Mutating a Minibinder Against a PRELI/MSF1 Domain Protein

The starting design was a helical minibinder of 93 residues, set against a PRELI/MSF1 domain-containing protein from Saccharomycetaceae. All structures and binding outcomes described here were computed, and none was measured.

Target sequence: MVLLHKNTHIFQNDFRSVSCAFFNRYPNPYSTHVLSIDTLSRKLDLKSGRLYSTRLLRKKGKLPRWTSTLIGRISDSWIVEHSMVDPKLLIMETYTRNIDHTKIIKVEEYTTYKYDELNKNTVVESRVKFCSGFELGIKNKVEHWSRNKFEESVKRSREGMSFVMKKFEEKNKRIEEELVI

Starting binder sequence: MDLVEILREMAEALRNGDSPENRRKFRRLFKEFKRKVKNNYSAEELYEIIAKVIKDLIEDSPNGDGEEFEVILLFYLALVRGVSFPFFSSLLS

A model of the two together, with the target as the first chain:
Amino acid sequence: MVLLHKNTHIFQNDFRSVSCAFFNRYPNPYSTHVLSIDTLSRKLDLKSGRLYSTRLLRKKGKLPRWTSTLIGRISDSWIVEHSMVDPKLLIMETYTRNIDHTKIIKVEEYTTYKYDELNKNTVVESRVKFCSGFELGIKNKVEHWSRNKFEESVKRSREGMSFVMKKFEEKNKRIEEELVI
Amino acid sequence: MDLVEILREMAEALRNGDSPENRRKFRRLFKEFKRKVKNNYSAEELYEIIAKVIKDLIEDSPNGDGEEFEVILLFYLALVRGVSFPFFSSLLS
């Protein structure tokens, strides 16, 4: 069974604030389920100027009680995160997936952060793909759960990003003031 | 001082915290940076120099925590924007 969900959001913030908040979004009050995050690699491609990062996250998570008889209890999961920042195009692209429990459920999330020069804001588009072995007889329940889970995840991400951007507002302002002209 | 050294010293001034001393040091270095790049470099040459300096700074702290990497990222994004954006503004006027 494959389920797809999409979401669009706009931050009233410049690309620097948004991209910086992305890399520093943990910990925050809205992400207590993130147990650890480790940077595995960071690489700047000299020709393109693109910054590539790979991080490993461990998240505390349980599936709904109605799934526990199907797949057992899951106490945490490991997530790989790949990201690319293009400083010329003002685009950040991210990809995450769980690397454990993949025989039961695969969750892939693609997110694009793009600066809109006309509106001076950052547009965020998120897509998630759920692949599961859940039986057809519970499809509506799985769809409802996965949509709610995605919407909750996106809401927490937005709130955490906003919190982090406010926390780093002074540093971004300092760099802007000192590098103007 | 060469351009690479100036950029590294600017990054260091940012990482050492927000104090009047560090702000004065940064402004002096940035003034020298602008003087050295004036009429001496293409935008492409500057992007390459900036990318090389930032790459080295990132590799000095491969497991870098959020605050140290955050400063380097903000600096990188601001430098690249400064090279691109001022040129576009002058063309559009």

The binder's fourth helix lay across target Arg16, Cys20 and Phe23 and reached the target loop holding Pro87. Its third helix covered target Arg42, Leu44 and Leu46, while its first two helices met the target's C-terminal helix and tail. Each variant was made from, and compared with, the best design so far, called the reference.

The first variant was Gly17Ile+Phe30Tyr+Asp56Ser+Arg81Lys. The Gly17 backbone had hydrogen-bonded to target Arg174, Phe30 had rested on target Leu179 and Ile181, Asp56 had no stable partner, and Arg81 had paired with target Glu117. When introduced into this binder, the mutations were predicted to impair binding severely. The binder shifted, Ile17 only grazed target Ile175, and the other three held no lasting contact. A stiffened loop or the lost salt bridge may have been responsible.

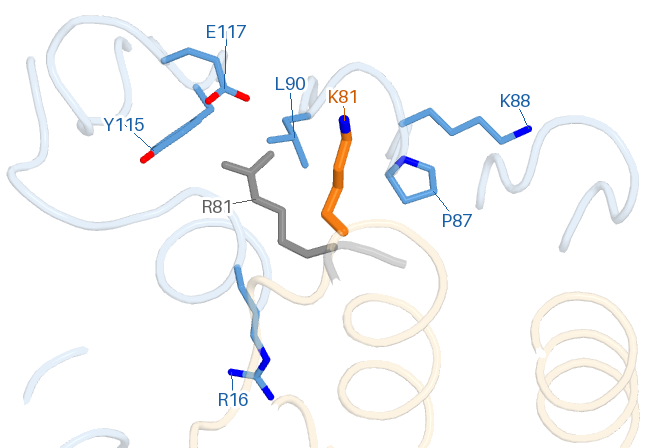
Arg81Lys near target Leu90, Tyr115 and Glu117, with the old side chain gray, the new one orange and target residues blue. Only one of the repeated predictions is pictured each time, with dashes for its possible hydrogen bonds; a bond that most other predictions lack is treated as absent in the text.

Ile58Val shortened a third-helix side chain that lay against target Arg42. It had essentially no effect on predicted binding and was not kept. Valine just reached target Arg42 and Leu51, but binder Lys55 and Glu59 gained hydrogen bonds to the target Leu44 backbone, perhaps compensating.

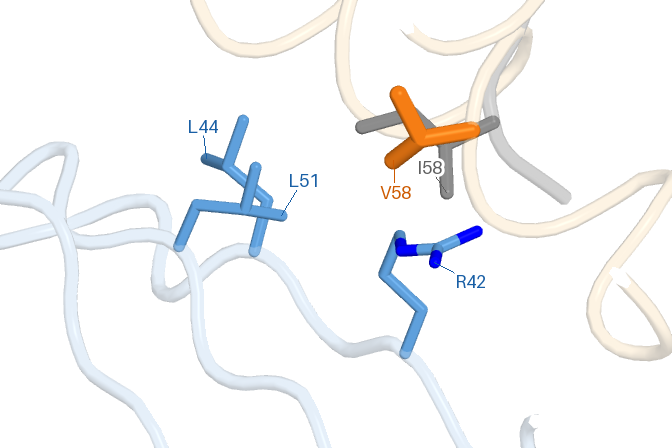
Ile58Val beside target Arg42, Leu44 and Leu51.

Phe30Met+Leu74Ser+Tyr76Leu+Arg81Leu revisited Phe30 and Arg81 and added two fourth-helix sites. Leu74 had nestled among target Arg16, Cys20, Lys171, Asn172 and Ile175, while Tyr76 had touched target Leu44 and Pro87 and hydrogen-bonded to the Gly49 backbone. Relative to the reference, the set seemed to disfavor the modelled complex strongly. No reliable placement emerged, plausibly because serine cannot fill a leucine's space and leucine lacks tyrosine's hydroxyl.

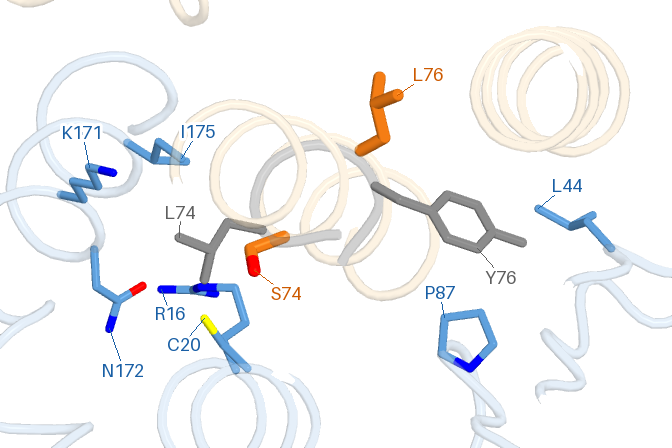
Leu74Ser and Tyr76Leu laid onto the reference pose, near target Cys20, Leu44, Pro87 and Ile175.

Leu14Asn+Gly17Ala+Lys34Trp+Tyr47Thr replaced residues that had met target Ile175, Arg174, Ile181 (faintly) and Lys88, respectively. For this variant, predicted binding was much lower. The binder could not be positioned with confidence. A polar residue in place of Leu14 may have loosened nonpolar packing, though no single mutation could be blamed.

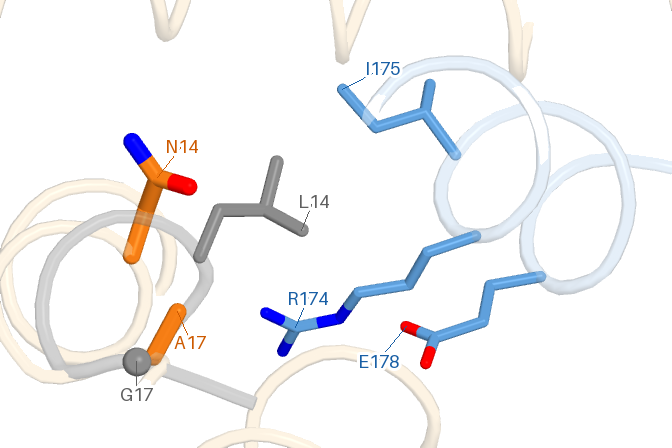
Leu14Asn and Gly17Ala laid onto the reference pose, near target Arg174, Ile175 and Glu178.

Phe69Tyr+Phe75Glu+Tyr76Pro+Arg81Ala altered Tyr76 and Arg81 together with Phe69, which had sat against target Phe23, Arg42 and Leu51, and Phe75, which had brushed target Ile175. These fourth-helix mutations in the binder greatly weakened computed binding. The arrangement of the complex became uncertain. Proline, lacking a backbone amide hydrogen, probably disturbed the helix, and glutamate put a charge at a nonpolar position.

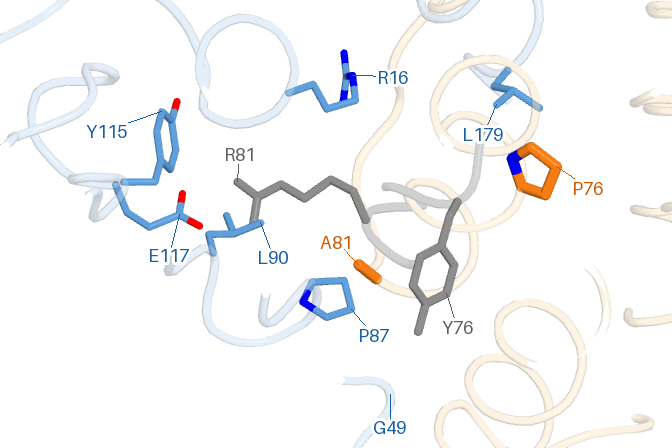
Arg81Ala and Tyr76Pro laid onto the reference pose, near target Gly49, Pro87 and Glu117.

Glu67Asp shortened an acid that formed a salt bridge with target Lys171. When introduced, it had no appreciable effect on predicted binding and was set aside. Aspartate only skimmed target Phe168 and Lys171, suggesting that the bridge contributed little.

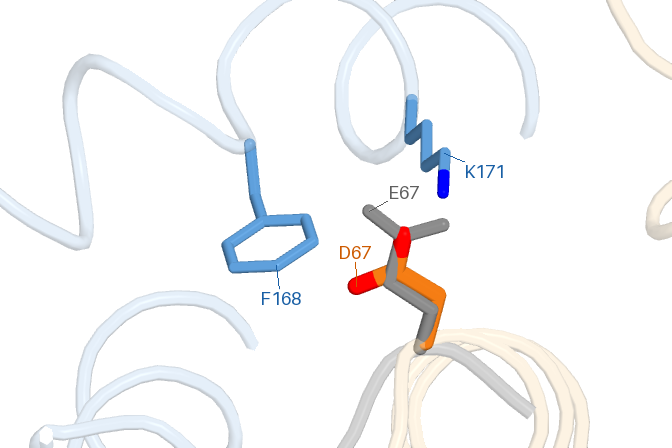
Glu67Asp beside target Phe168 and Lys171.

Leu14Glu+Asp18Glu+Ile54Tyr+Leu74Lys changed both leucines that touched target Ile175, along with Asp18, paired with target Arg174, and Ile54, lying on target Leu44. The combination weakened predicted binding sharply. In a shifted pose, Glu18 bridged to target Lys171 and Arg174 and Lys74 hydrogen-bonded to target Asn172, but Glu14 approached target Glu178 and Tyr54 nearly left target Leu44. The new polar contacts apparently could not offset charge repulsion and poorer packing.

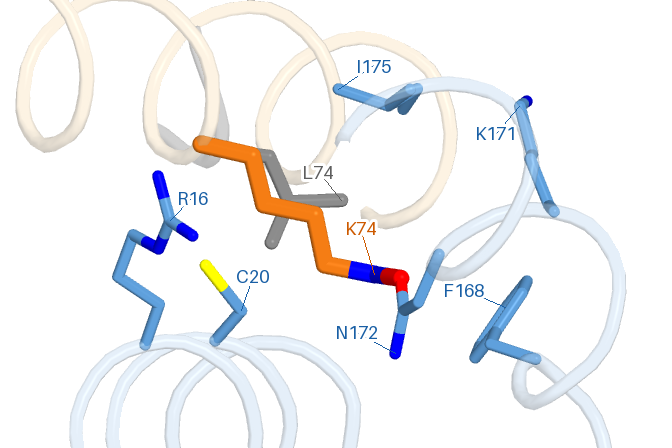
Leu74Lys among target Arg16, Cys20, Asn172 and Ile175.

Glu70Thr removed an acid that lay against target Cys20 and Phe168 and paired with target Lys171. Relative to the reference, it seemed to favor complex formation in the prediction, and this variant became the new reference. Threonine kept the contact with target Phe168 and hydrogen-bonded to target Asn24, while binder Phe75 settled onto target Leu179. A short polar side chain probably fitted this spot better than a long charged one.

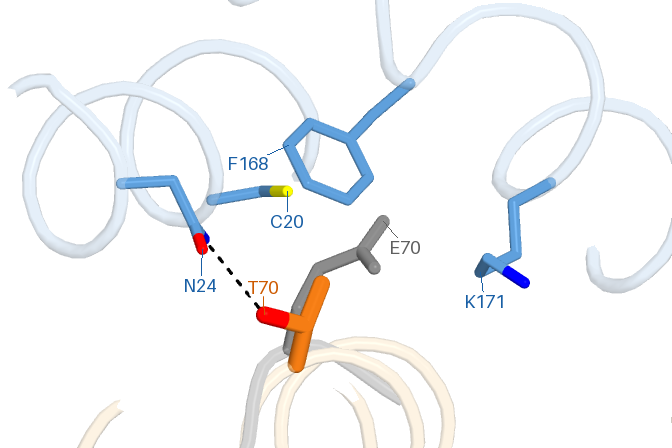
Glu70Thr among target Cys20, Asn24, Phe168 and Lys171.

Ala78Ile enlarged a residue that scarcely reached target Arg16, Ile175 and Leu179. For this mutation, predicted binding was steady, and the reference stood. Isoleucine packed against target Arg16, Glu176 and Leu179, but losses elsewhere, including the hydrogen bond from binder Gly17 to target Arg174, may have cancelled the gain.

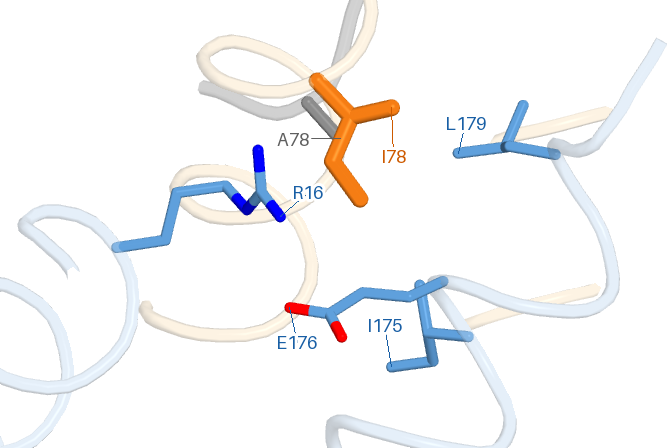
Ala78Ile among target Arg16, Ile175, Glu176 and Leu179.

Phe30Tyr added a hydroxyl to the ring resting on target Leu179. This second-helix mutation left computed binding about as it was and was not retained. Tyrosine preserved the packing and hydrogen-bonded to the same residue's backbone, while binder Lys55 lost its bond to target Leu44. This tolerance suggested that the first variant had suffered mainly from its other mutations.

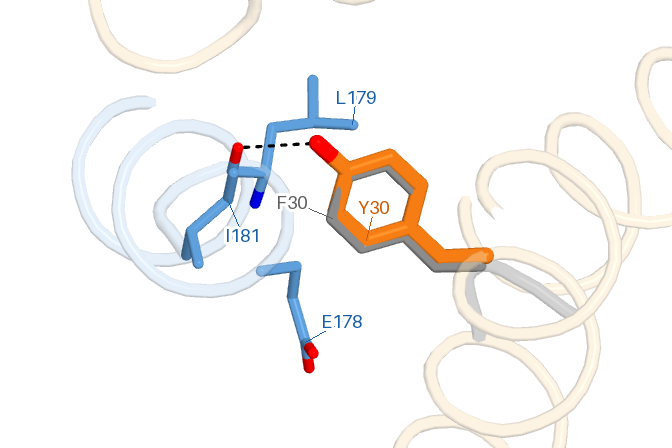
Phe30Tyr beside target Glu178, Leu179 and Ile181.

Gly64Met+Gly66Leu+Ala78Ile+Pro86Ile again replaced the lightly touching Ala78. The Gly64 backbone had hydrogen-bonded to target Arg42, whereas Gly66 and Pro86 had no regular partners. When introduced together, the mutations improved predicted binding, and all were carried forward in a new reference. Leu66 now lay on target Phe23 and Asn24, Ile78 packed as it had when tried alone, Met64 kept the backbone bond, and Ile86 made no stable contact. Since Ala78Ile alone had been neutral, the added nonpolar contact of Leu66 was a plausible contributor. Removing glycine and proline may also have steadied the fourth helix, but these effects were not separated.

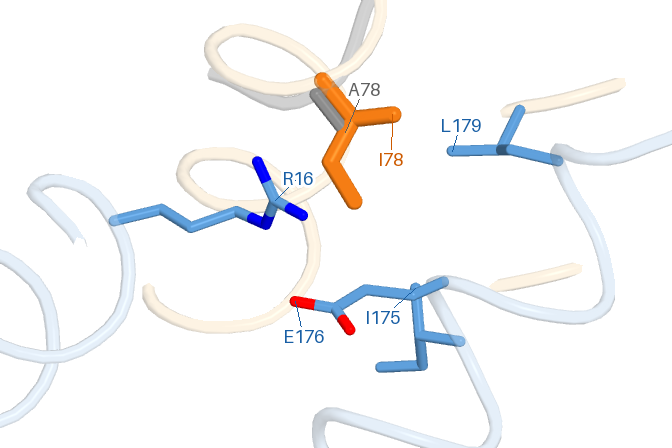
Ala78Ile with target Arg16, Ile175, Glu176 and Leu179.

Ala51Pro changed a third-helix residue at the fringe of target Leu44 and Leu46. It weakened predicted binding. Proline touched those leucines just as lightly, yet binder Leu74, Val80 and Arg81 lost contact with target Arg16, Lys88 and Leu90, respectively. Despite some gains elsewhere, strain in one helix may have unsettled its neighbor.

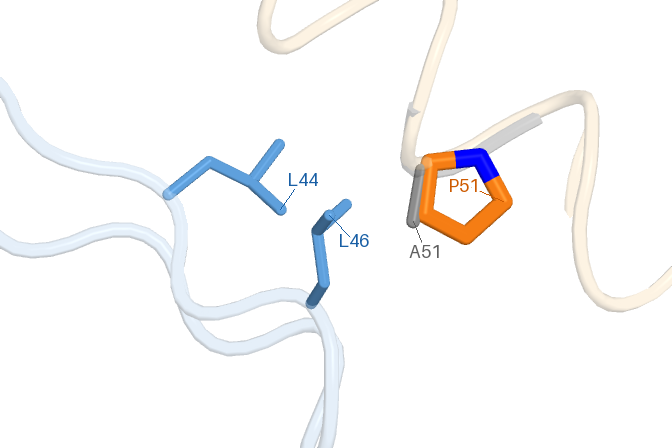
Ala51Pro beside target Leu44 and Leu46.

Arg23Ser+Arg27Tyr+Lys34Trp+Arg81Leu replaced four basic residues. Arg23 and Arg27 had paired with target Glu178, Lys34 had grazed target Ile181, and Arg81 had engaged target Leu90 and Glu117. Relative to the reference, the set seemed to disfavor the computed complex heavily. No dependable pose was found, possibly because the target's acids had lost their complementary charges.

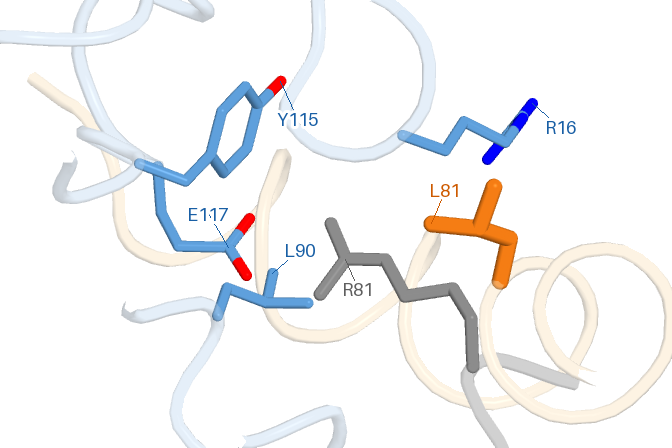
Arg81Leu laid onto the reference pose, near target Leu90, Tyr115 and Glu117.

Arg27Ile+Lys55Tyr+Leu73Gln+Tyr76Arg spanned three helices. Arg27 had met target Glu178, Lys55 target Leu44 and Leu46, Leu73 target Cys20 and Phe23, and Tyr76 target Leu44, Gly49 and Pro87. For this variant, expected binding was far lower. The binder adopted a different pose, with Tyr55 on target Ile138 and Lys141 and Arg76 on target Leu136. Polar residues at binder positions 73 and 76 probably suited the original hydrophobic surface poorly.

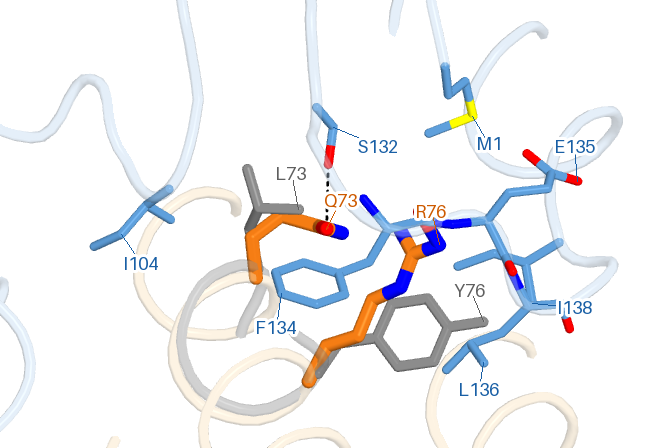
Tyr76Arg and Leu73Gln near target Ile104, Ser132 and Leu136, with the reference binder laid onto the variant's pose.

Phe26Arg+Leu66Phe+Phe69Gln+Phe75Leu involved two patches: Phe26 and Phe75 had shared target Leu179, and Leu66 and Phe69 had shared target Phe23. These interface mutations in the binder greatly weakened modelled binding. Arg26 paired with target Glu178 and Phe66 turned to target Arg55, while Gln69 and Leu75 made only glancing contacts. Thinner coverage of both nonpolar patches was the likely cost.

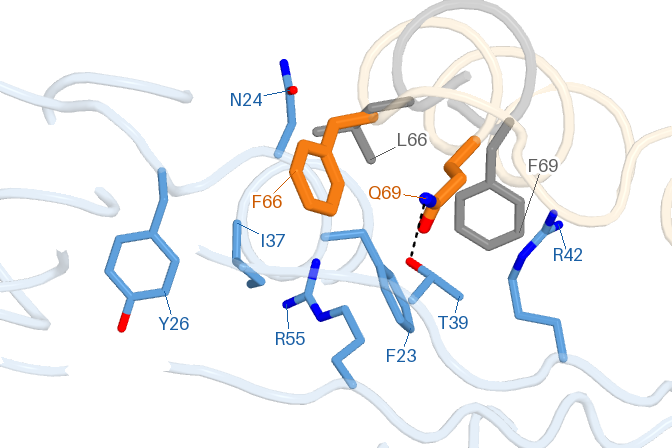
Leu66Phe and Phe69Gln near target Phe23, Asn24, Arg42 and Arg55.

Phe30His+Lys55Tyr+Met64Asp+Ile78Asp came next. Phe30 and Ile78 had both packed against target Leu179, while Lys55 and Met64 had hydrogen-bonded to target Leu44 and Arg42, respectively. When introduced, the mutations were predicted to impair binding severely. The binder sat differently, with Asp64 brushing target Lys62 and the other three disengaged. Placing aspartate near target Glu176 and Leu179 may have been especially unfavorable.

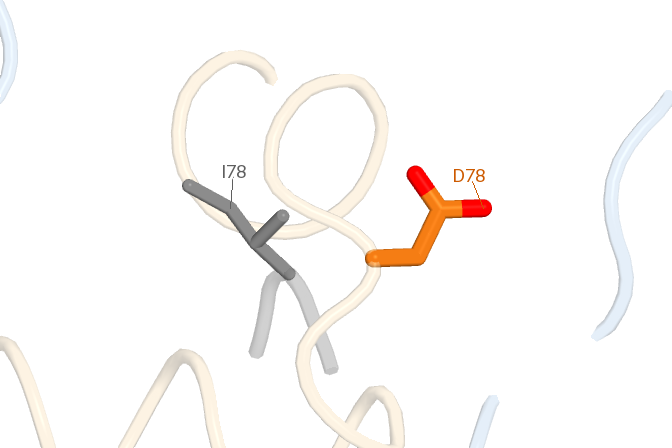
Ile78Asp, with the reference binder laid onto the variant's pose and no target residue near enough to draw.

Arg23Ala+Glu44Gln+Glu59Ser+Tyr76Gln changed Arg23, paired with target Glu178, and Glu44, just within reach of target Lys88. Glu59 and Tyr76 had bonded to the target backbone at Leu44 and Gly49, respectively. The set weakened predicted binding drastically. With no trustworthy placement to inspect, loss of the aromatic ring and the salt bridge remained only a possible explanation.

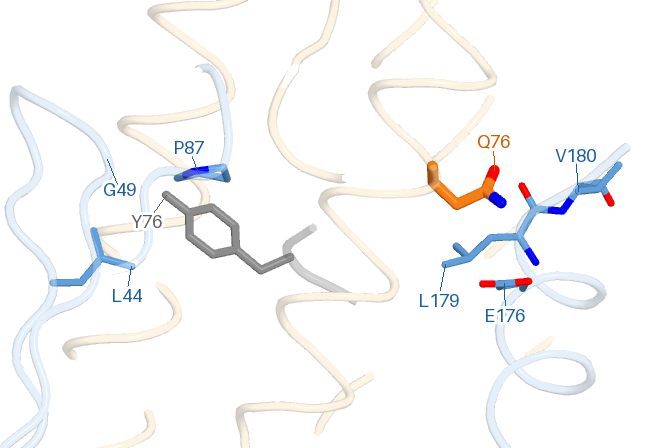
Tyr76Gln laid onto the reference pose, near target Leu44, Gly49 and Pro87.

Glu44Asn altered only the residue that grazed target Lys88. Relative to the reference, it seemed to leave predicted complex formation unaffected and was not adopted. Asparagine made no persistent contact, so that light touch was probably dispensable.

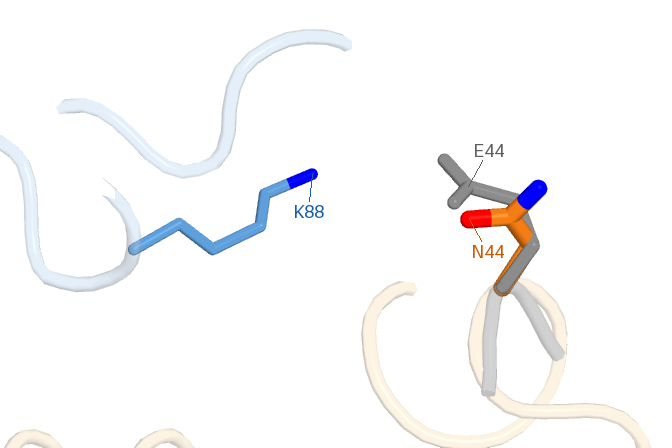
Glu44Asn near target Lys88.

The best design overall therefore carried Gly64Met+Gly66Leu+Glu70Thr+Ala78Ile+Pro86Ile. It was predicted to bind better than the starting design, with a confidently modelled interface.

Final binder sequence: MDLVEILREMAEALRNGDSPENRRKFRRLFKEFKRKVKNNYSAEELYEIIAKVIKDLIEDSPNMDLEEFTVILLFYLILVRGVSFIFFSSLLS

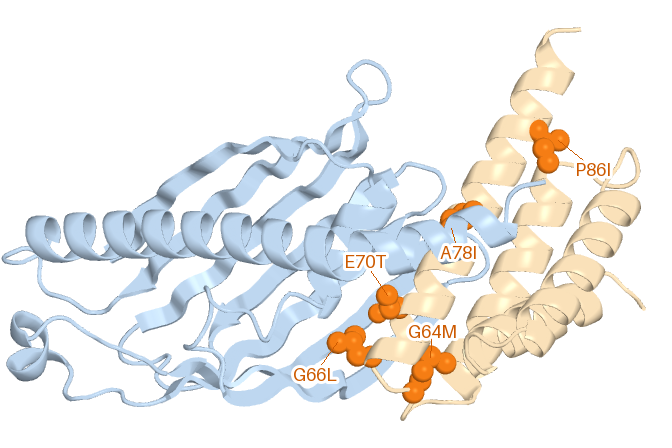
The whole final complex, with the target pale blue, the binder pale orange and side chains that differ from the start as orange spheres.

For this target, the predictions favored an intact, largely nonpolar fourth helix. Binder Leu66, Phe69 and Leu73 covered target Phe23, Leu74 sat between target Cys20 and Ile175, and Tyr76 offered a ring to target Leu44 and Pro87 and a hydrogen bond to target Gly49. At binder position 70, a small hydrogen-bonding threonine facing target Asn24 was preferred to glutamate, the only gain traced to a single mutation. Around this center, the favored design placed hydrophobic residues at binder positions 26, 30, 75 and 78 against target Leu179, arginines at 23 and 27 against target Glu178, and another at 81 against target Glu117, although most of these were tested only in combination. Conservative changes at binder positions 30, 44, 58 and 67 were tolerated. The predictions argued against proline within the contacting helices, and against combinations that made the nonpolar contacts polar or stripped away the flanking arginines.